The target was a KTSC domain-containing protein from Gammaproteobacteria.

Target sequence: MTKYRNLNGNSSVAGYEITPYHIDIVFNDNSLYRYDYGVTGQSHVETMKSLALRGWGLCSYIQRFVKKKYAAKSKYLSI

Starting antibody Fv, numbered sequentially along each chain: VH: EVQLVESGGGLVQPGGSLRLSCAASGFNISEYFMHWVRQAPGKGLEWVAEFFLLIDEAYYADSVKGRFTISADTSKNTAYLQMNSLRAEDTAVYYCARNLKDTLRGRLLLYFDYWGQGTLVTVSS VL: DIQMTQSPSSLSASVGDRVTITCRASQSILYYLAWYQQKPGKAPKLLIYSTSILYSGVPSRFSGSRSGTDFTLTISSLQPEDFATYYCQQLYSSPYTFGQGTKVEIK

The two are predicted to dock like this:
């Protein structure tokens, strides 16, 4: 799990993991969300990967466009 | 054909304000990250800011944070750089640029593939 | 901030020469490195991204490589249109800093 840089300092996103067809997001409350091509859509997933790598705007994007479009929700267990 | 054209540069006194425009054609600015990069006369390149229209958010270099603001007008396919409290060290040619989009998955990559021709801003008494 | 130290600051070369330009990052930037060419009075043009990937339309005489935090742009056989200033840029972490540039001049 890669640490989200949170460059603007106001994000609840703690970390992420990028794979070819999805992105996993861990929030500060240890919730884990999977966003994939099938449920979320390829364009959203690829944009989220871009924002994750940049370190800003990811939480805003999630709230505006994909808030309920996750493929899975669970608890993040470290490693 | 992808094209970016900057305008709005000129001579301004220290403490003054200026708004630069970056008119885009051949692509929709809402689908890309837009950047401003500046180059002082005879010097190297300095990244200034990036903006993502879909979330109406930007990230700025520390040297301009609080003084410069990026915005856009989708109906004109144009990005703007509002520059306030200008200083002599802001004197530069200002370029706008967009990010590269990869062909495999359509991901908005970090690198800048198209740049405008630049507009000169001179801050002098 | 990540500093990009580019060397040499300038060089003189003849058409047909092999030219090598080096850029060193002050910390790890993985592969997030681009090379740009800039001619006087013009905007930079992207040559190489992700360390070694040629941008569309860029001649195959340009190549990029990495060893740790050292990045190299190579022009295998210099052409008249290659006399320009070259910049590296790291895209690993904002602010996306550039090297100071390398001016390639005709000998």
């Amino acid at each position: 799990m890669t640490k989200y840089r949170n460059l603007n300092g106001n994000s609840s996103v703690a970390g992420y993991e990028i794979t070819p067809y999805h992105i996993d997001i861990v929030f500060n409350d240890n919730s884990l969300y999977r966003y994939d091509y099938g449920v979320t859509g390829q364009s959203h997933v690829e944009t989220m990967k871009s924002l994750a790598l940049r370190g800003w705007g990811l939480c805003s994007y999630i709230q505006r466009f994909v808030k309920k479009k996750y493929a899975a929700k669970s608890k993040y267990l470290s490693i | 054909e992808v094209q970016l054209v900057e305008s709005g540069g000129g001579l301004v006194q220290p403490g003054g304000s200026l708004r630069l425009s970056c008119a885009a054609s051949g692509f929709n600015i809402s689908e890309y990250f837009m950047h401003w990069v500046r180059q002082a006369p005879g010097k190297g390149l300095e990244w200034v800011a990036e903006f993502f229209l879909l979330i109406d958010e930007a990230y700025y270099a520390d040297s301009v944070k609080g003084r410069f603001t990026i915005s856009a007008d989708t109906s004109k396919n144009t990005a703007y750089l509002q520059m306030n409290s200008l200083r002599a060290e802001d004197t530069a040619v200002y370029y706008c640029a967009r990010n590269l989009k990869d062909t495999l998955r359509g991901r908005l990559l970090l690198y800048f593939d198209y740049w405008g021709q630049g507009t000169l801003v001179t801050v002098s008494s | 901030d990540i500093q990009m130290t580019q060397s040499p600051s300038s060089l003189s070369a003849s058409v047909g020469d092999r030219v090598t330009i080096t850029c060193r990052a002050s910390q790890s930037i993985l592969y997030y490195l681009a090379w740009y060419q800039q001619k006087p009075g013009k905007a930079p043009k992207l040559l190489i991204y992700s360390t070694s990937i040629l941008y569309s339309g860029v001649p195959s005489r340009f190549s990029g490589s990495r060893s740790g935090t050292d990045f190299t742009l190579t022009i295998s056989s210099l052409q008249p249109e290659d006399f320009a200033t070259y910049y590296c840029q790291q895209l690993y972490s904002s602010p996306y800093t550039f090297g100071q540039g390398t001016k390639v001049e005709i000998k």

All structures and outcomes here came from computation, with no affinity measured.

## Design 1: heavy-chain 33 and 51

Heavy-chain F33->Y + F51->I had a strongly negative predicted effect. F33, in CDR-H1, had rested against target L51, R54 and W56, while F51, in CDR-H2, had only grazed W56. The variant could not be placed reliably on the target. An added hydroxyl may have crowded the interface, or losing the F51 ring may have altered the loop's support, but the pair left the cause unresolved. The starting antibody remained the working design.

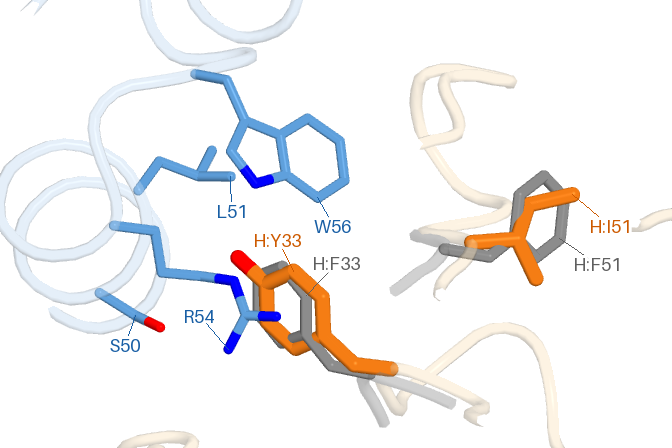
Heavy-chain F33->Y + F51->I near target S50, L51, R54 and W56, with old side chains gray, new ones orange and target residues blue. Only one of the repeated predictions is pictured each time, with dashes for its possible hydrogen bonds; the text counts only contacts that most of the models share.

## Design 2: heavy-chain 107 and light-chain 93

For heavy-chain R107->W + light-chain S93->Y, the predicted effect was negative. R107, in CDR-H3, had formed a salt bridge with target E46, though it also lay near the like-charged K49. Tryptophan packed against E46 and hydrogen-bonded to it, without the charge pairing. In CDR-L3, tyrosine replaced serine's hydrogen bond to target R5 with packing, and nearby CDR-H3 contacts also disappeared. The larger rings apparently did not repay these losses, and neither was kept.

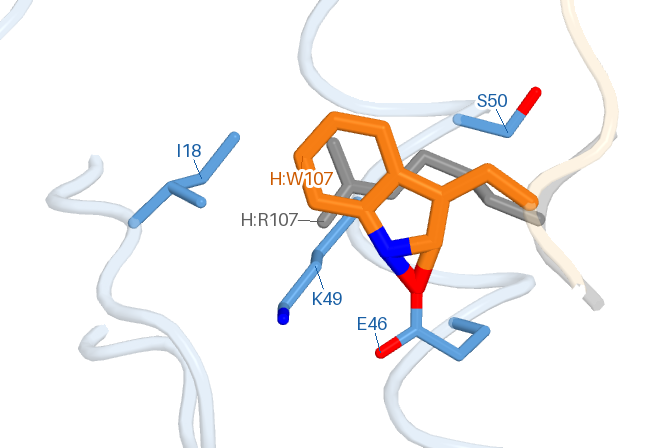
Heavy-chain R107->W beside target I18, E46, K49 and S50.

## Design 3: heavy-chain 58

The single change heavy-chain A58->G gave a positive predicted effect. Alanine at this CDR-H2 position had only brushed target N8 and W56, whereas glycine made a backbone hydrogen bond to N8. Removing the methyl group probably let the main chain approach or turn toward this target loop. The gain came despite lost packing between CDR-H3 and target P20 and K49, and G58 entered the working design.

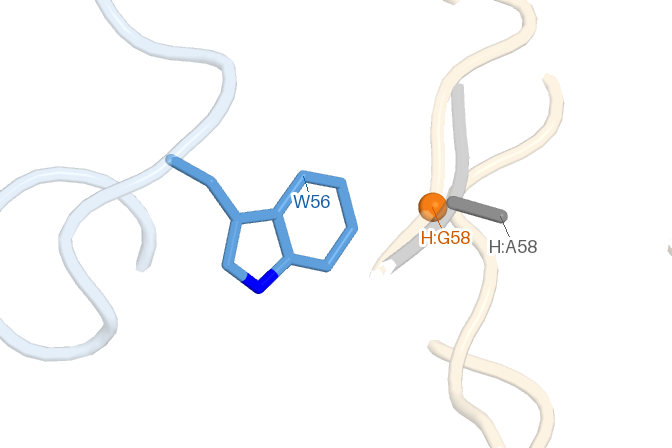
Heavy-chain A58->G next to target W56.

## Design 4: heavy-chain 33 and 99

With heavy-chain F33->I + N99->E, the predicted effect was positive. N99, in CDR-H3, had hardly reached target R54, but glutamate formed a salt bridge with it, joining heavy-chain E50 at the same arginine. I33 retained packing on target R54 and W56 while giving up L51. Heavy-chain E57 gained hydrogen bonds to target N8 and the G57 backbone, and heavy-chain L108 and L109 lost their backbone bonds to R54. The new charge pair was a plausible explanation, although neither change was tested alone. Both were carried forward.

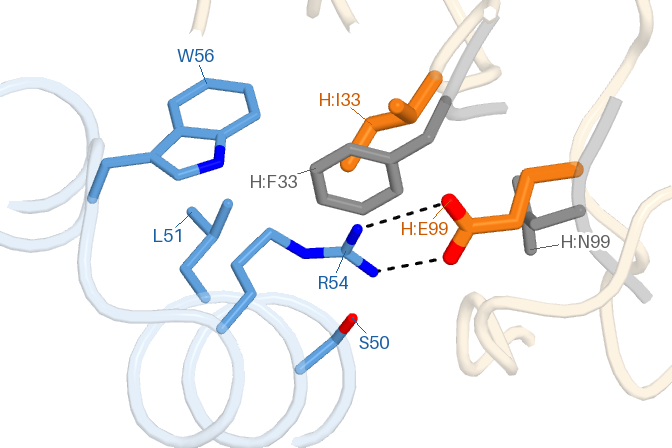
Heavy-chain F33->I + N99->E with target S50, L51, R54 and W56.

## Design 5: light-chain 92

Light-chain Y92->R was neutral in its predicted effect. The CDR-L3 tyrosine had made only marginal contact with target R5, and arginine found no lasting partner. This side chain seemed to contribute little, and the working design kept Y92.

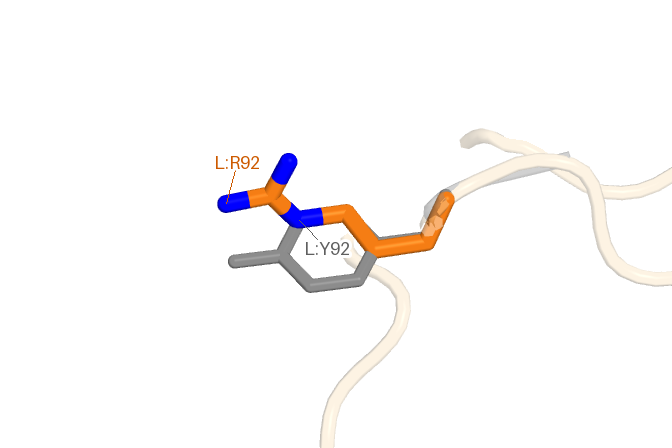
Light-chain Y92->R, with no target residue near enough to be drawn.

## Design 6: heavy-chain 54

The predicted effect of heavy-chain L54->I was negligible. Both isomers packed against target F65 from CDR-H2, suggesting that the aromatic ring accepted either hydrophobic shape. A backbone hydrogen bond to target R64 appeared but brought no evident advantage, so L54 stayed.

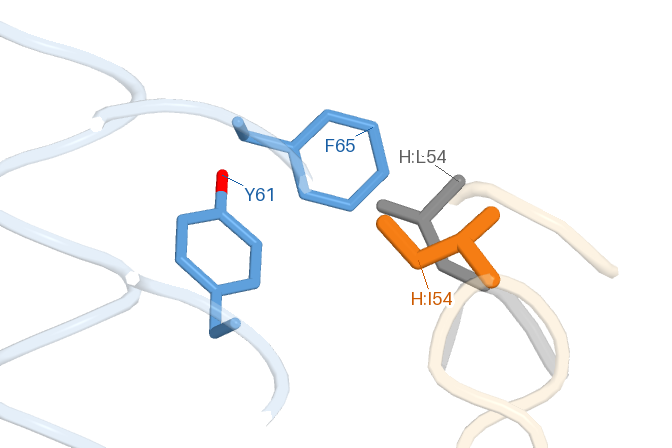
Heavy-chain L54->I near target Y61 and F65.

## Design 7: heavy-chain 103 and light-chain 93

Heavy-chain T103->A + light-chain S93->A left the prediction essentially unchanged. Neither threonine nor alanine at this CDR-H3 position held a steady contact. Removing the serine hydroxyl cost a hydrogen bond to target R5, but the backbone of light-chain Y92 picked one up, perhaps compensating. The pair was not retained.

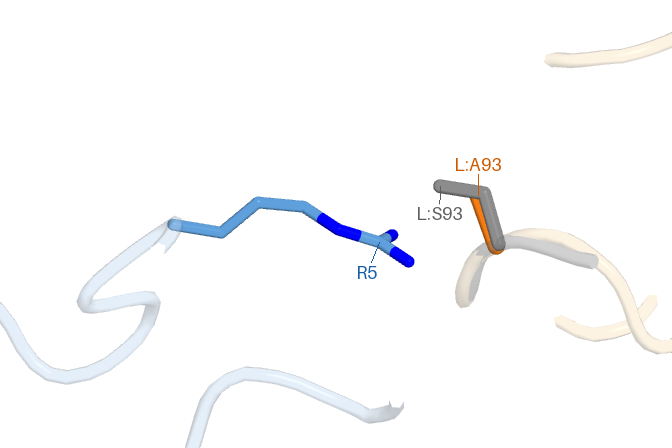
Light-chain S93->A beside target R5.

## Design 8: heavy-chain 59 and 110

A neutral predicted effect followed heavy-chain Y59->H + L110->G. Histidine preserved the CDR-H2 tyrosine's packing on target L7 and W56 and added a hydrogen bond to N8. In CDR-H3, glycine gave up most of leucine's contact with target R54. Heavy-chain I33 and E57 also lost contacts. Gains and losses may have cancelled, or each may have mattered little. The working design stood.

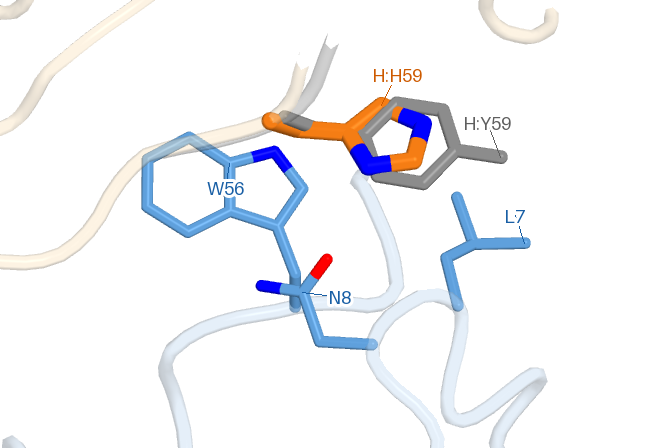
Heavy-chain Y59->H with target L7, N8 and W56.

## Design 9: heavy-chain 52 and 54

Heavy-chain F52->L + L54->Y produced a large negative predicted effect. From CDR-H2, F52 had spanned target T47, L51, W56 and Y61, whereas leucine reached only L51 and W56. Y54 still packed on target F65 and made a backbone hydrogen bond to R64. Elsewhere, heavy-chain E57 lost its bond to target N8, and CDR-H3 contacts around target E46 rearranged. Poorer filling of the F52 site was a likely cause, though the bulkier Y54 could have contributed. Both changes were dropped.

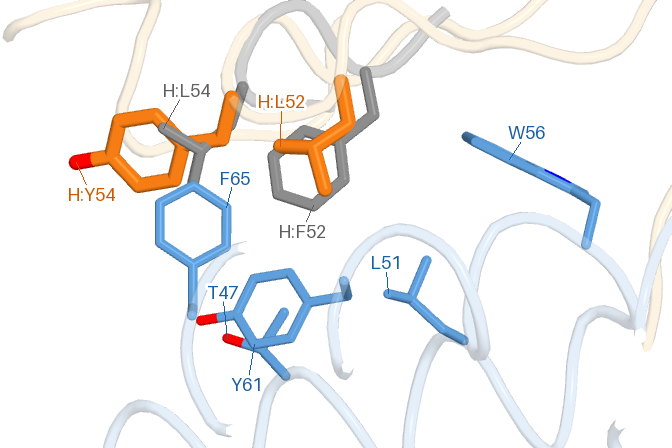
Heavy-chain F52->L + L54->Y among target T47, L51, W56, Y61 and F65.

## Design 10: light-chain 96

For light-chain Y96->W, the predicted effect was neutral. The larger CDR-L3 ring packed against target R54, which tyrosine had scarcely touched, and light-chain S94 gained a backbone hydrogen bond to target R5. Aromatic rings often pair well with arginine, yet these extra contacts yielded no improvement. Y96 remained in the working design.

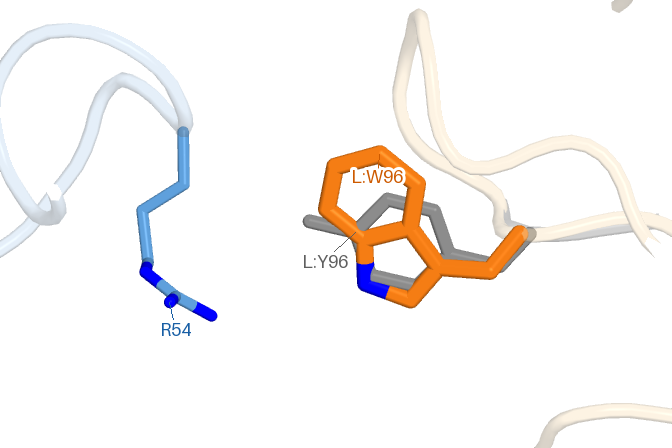
Light-chain Y96->W next to target R54.

## Design 11: heavy-chain 99 and light-chain 32

The pair heavy-chain E99->L + light-chain Y32->L had a sharply negative predicted effect. No dependable binding pose emerged. E99 had been salt-bridged to target R54, while Y32, in CDR-L1, had merely skimmed target L53. Replacing a carboxylate with hydrocarbon beside an arginine seemed the likelier problem, although the light-chain change could not be excluded. Neither was adopted.

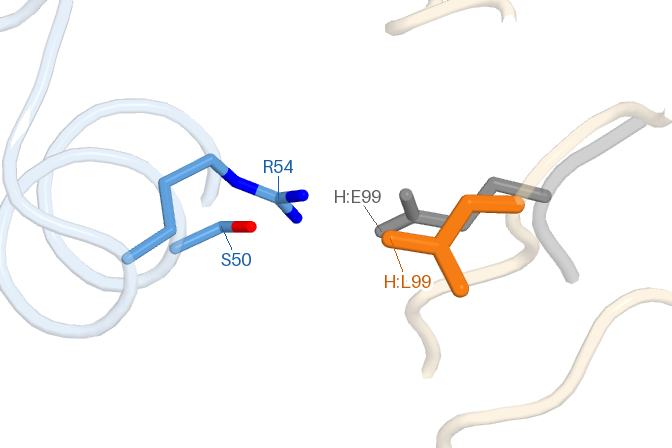
Heavy-chain E99->L near target S50 and R54, with the variant superimposed on the earlier design's pose.

## Design 12: heavy-chain 54 and 57

Heavy-chain L54->V + E57->D made no appreciable difference to the prediction. Valine maintained packing on target F65 and showed the backbone hydrogen bond to R64 seen with isoleucine. The shorter aspartate kept its bond to target N8 and its packing on W56, but lost the bonds to S60 and the G57 backbone. Those lost bonds appeared dispensable in this combination. The working design was unchanged.

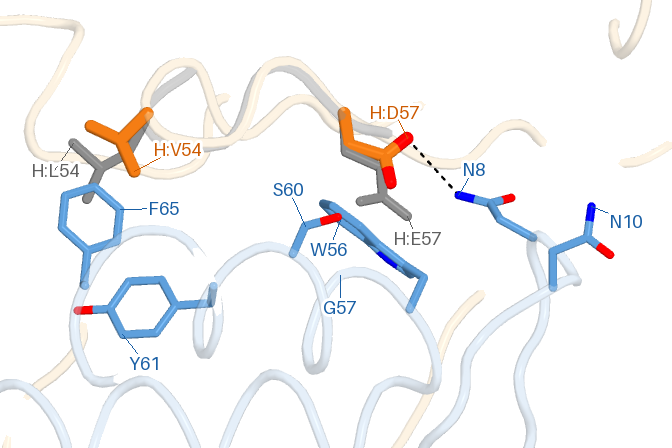
Heavy-chain L54->V + E57->D with target N8, N10, W56, G57, S60, Y61 and F65.

## Design 13: heavy-chain 52 and 99

The predicted effect of heavy-chain F52->V + E99->D was strongly negative. Valine packed only on target W56, abandoning T47, L51 and Y61. Heavy-chain I55 lost its hold on target R64, and heavy-chain I33 its packing on W56. Because aspartate preserved the salt bridge to target R54, suspicion fell mainly on the loss of the phenyl ring, as in design 9. The pair was discarded.

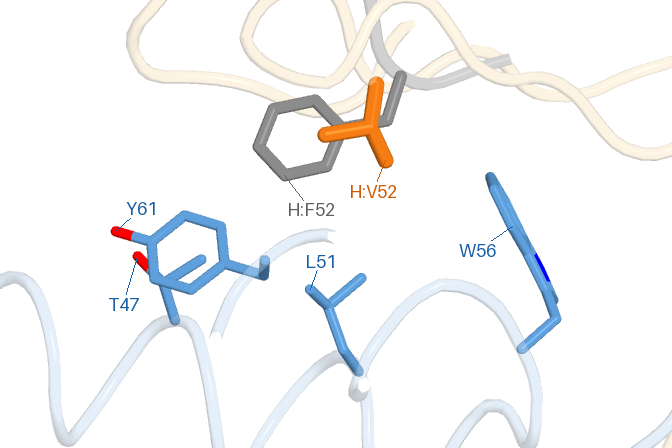
Heavy-chain F52->V facing target T47, L51, W56 and Y61.

## Design 14: heavy-chain 50 and 108

Heavy-chain E50->M + L108->Y shifted the prediction in the negative direction. E50, in CDR-H2, had supplied both a salt bridge to target R54 and a hydrogen bond to W56. Methionine retained only packing on W56. In CDR-H3, Y108 kept the backbone bond to target S50 and added packing on T47 and S50, while heavy-chain I33 and E57 lost contacts. The added packing probably could not replace a well-placed carboxylate, and neither change was kept.

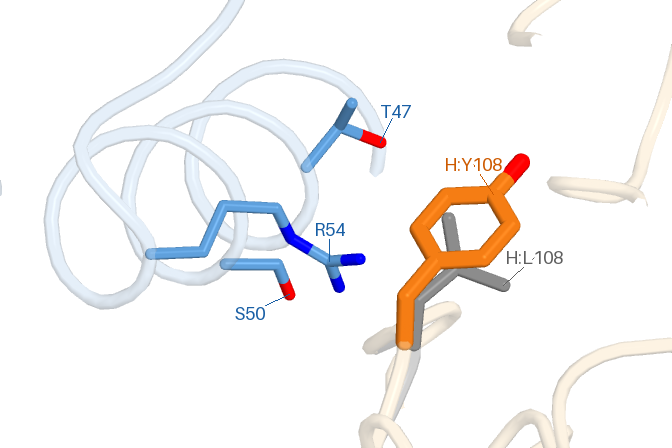
Heavy-chain L108->Y beside target T47, S50 and R54.

## Design 15: heavy-chain 56 and 59

With heavy-chain D56->N + Y59->L, both in CDR-H2, the predicted effect was neutral. Aspartate and asparagine alike lay at the fringe of target R64, so there was no salt bridge to lose. Leucine packed on target L7 and W56 as tyrosine and histidine had, suggesting that this surface did not require an aromatic partner. The working design stayed as it was.

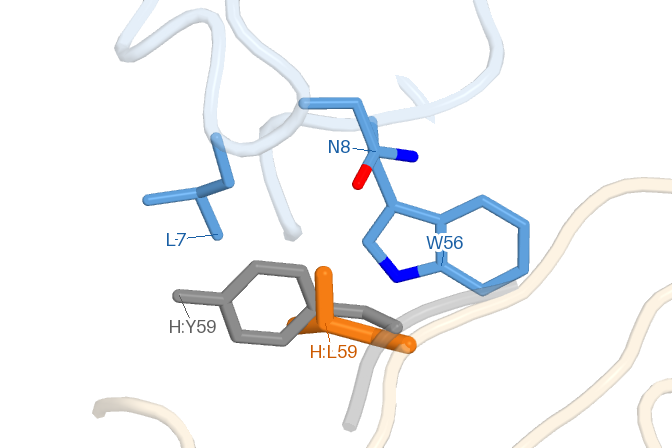
Heavy-chain Y59->L with target L7, N8 and W56.

## Design 16: heavy-chain 52 and 58

For heavy-chain F52->D + G58->L, the predicted effect was negative by a wide margin. The modelled complex no longer had a reliable arrangement. Aspartate put a charge where phenylalanine had covered a largely hydrophobic patch, and leucine added bulk where glycine's backbone had bonded to target N8. Either could have been disruptive, and both were rejected.

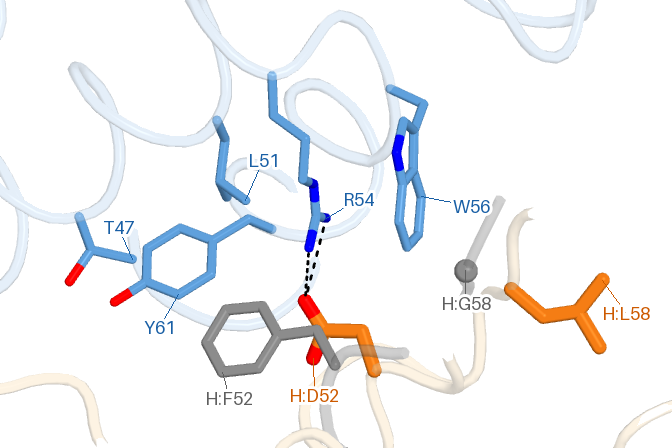
Heavy-chain F52->D + G58->L near target T47, L51, R54, W56 and Y61.

## Design 17: heavy-chain 105 and light-chain 96

Heavy-chain R105->G + light-chain Y96->F had a positive predicted effect. R105 had packed on target E46 without a salt bridge, whereas glycine made a backbone hydrogen bond to target Y21. Heavy-chain K101 gained packing on target E46 and T47, and T103 on E46, while heavy-chain R107 and I33 lost packing. Glycine may have let CDR-H3 settle differently. F96 packed on target R54, but tryptophan had done so without benefit, so that contact alone was an uncertain explanation. The changes were not separated, and both were kept.

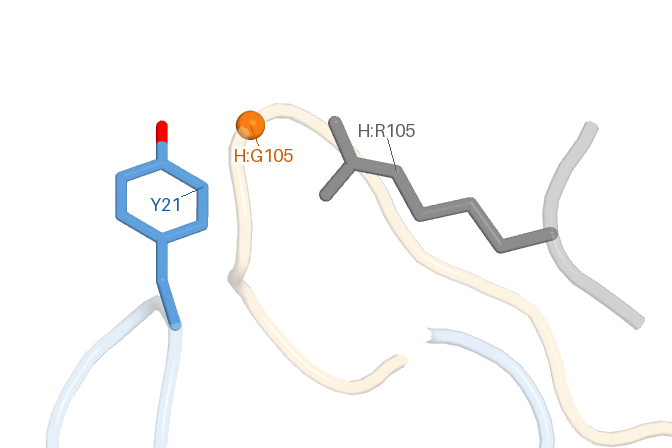
Heavy-chain R105->G near target Y21, with the old binder superimposed on the new pose.

## What the predictions favored

Design 17 was the best overall and far ahead of the start, with a confidently predicted interface. It carried heavy-chain F33->I + A58->G + N99->E + R105->G and light-chain Y96->F.

Final sequence: VH: EVQLVESGGGLVQPGGSLRLSCAASGFNISEYIMHWVRQAPGKGLEWVAEFFLLIDEGYYADSVKGRFTISADTSKNTAYLQMNSLRAEDTAVYYCARELKDTLGGRLLLYFDYWGQGTLVTVSS VL: DIQMTQSPSSLSASVGDRVTITCRASQSILYYLAWYQQKPGKAPKLLIYSTSILYSGVPSRFSGSRSGTDFTLTISSLQPEDFATYYCQQLYSSPFTFGQGTKVEIK

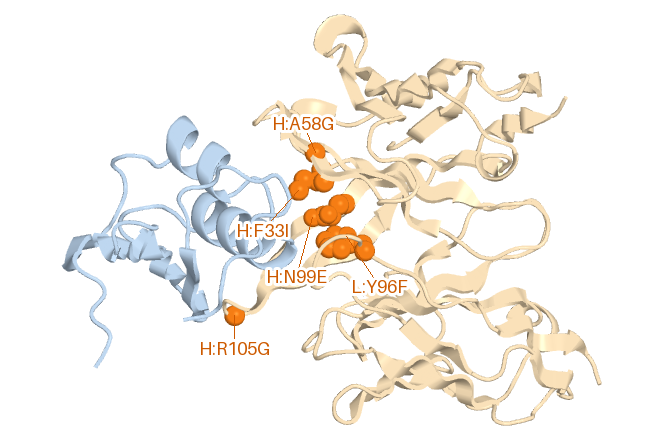
The whole final complex, with the target pale blue, the binder pale orange and side chains that differ from the start as orange spheres.

The predictions favored an interface centered on target R54 and W56. Acidic side chains at heavy-chain 50 and 99 paired with R54, and light-chain F96 packed against it. Heavy-chain F52 supplied a broad hydrophobic ring across target T47, L51, W56 and Y61, while heavy-chain I55 extended the contact to target G57, S60, Y61 and R64.

Glycine was favored at heavy-chain 58, the only improvement isolated to one change, and accompanied a gain at 105. In both places the backbone hydrogen-bonded to a target loop, at N8 and Y21 respectively. The edges were more permissive: heavy-chain 54 accepted leucine, isoleucine or valine against target F65, heavy-chain 59 accepted tyrosine, histidine or leucine, and heavy-chain 57 accepted either acid.

The predictions argued against shrinking or charging heavy-chain F52, replacing either acid at target R54 with a hydrophobic residue, and installing large rings at heavy-chain 107 and light-chain 93 together. Each warning came from paired changes, so individual blame remained an inference.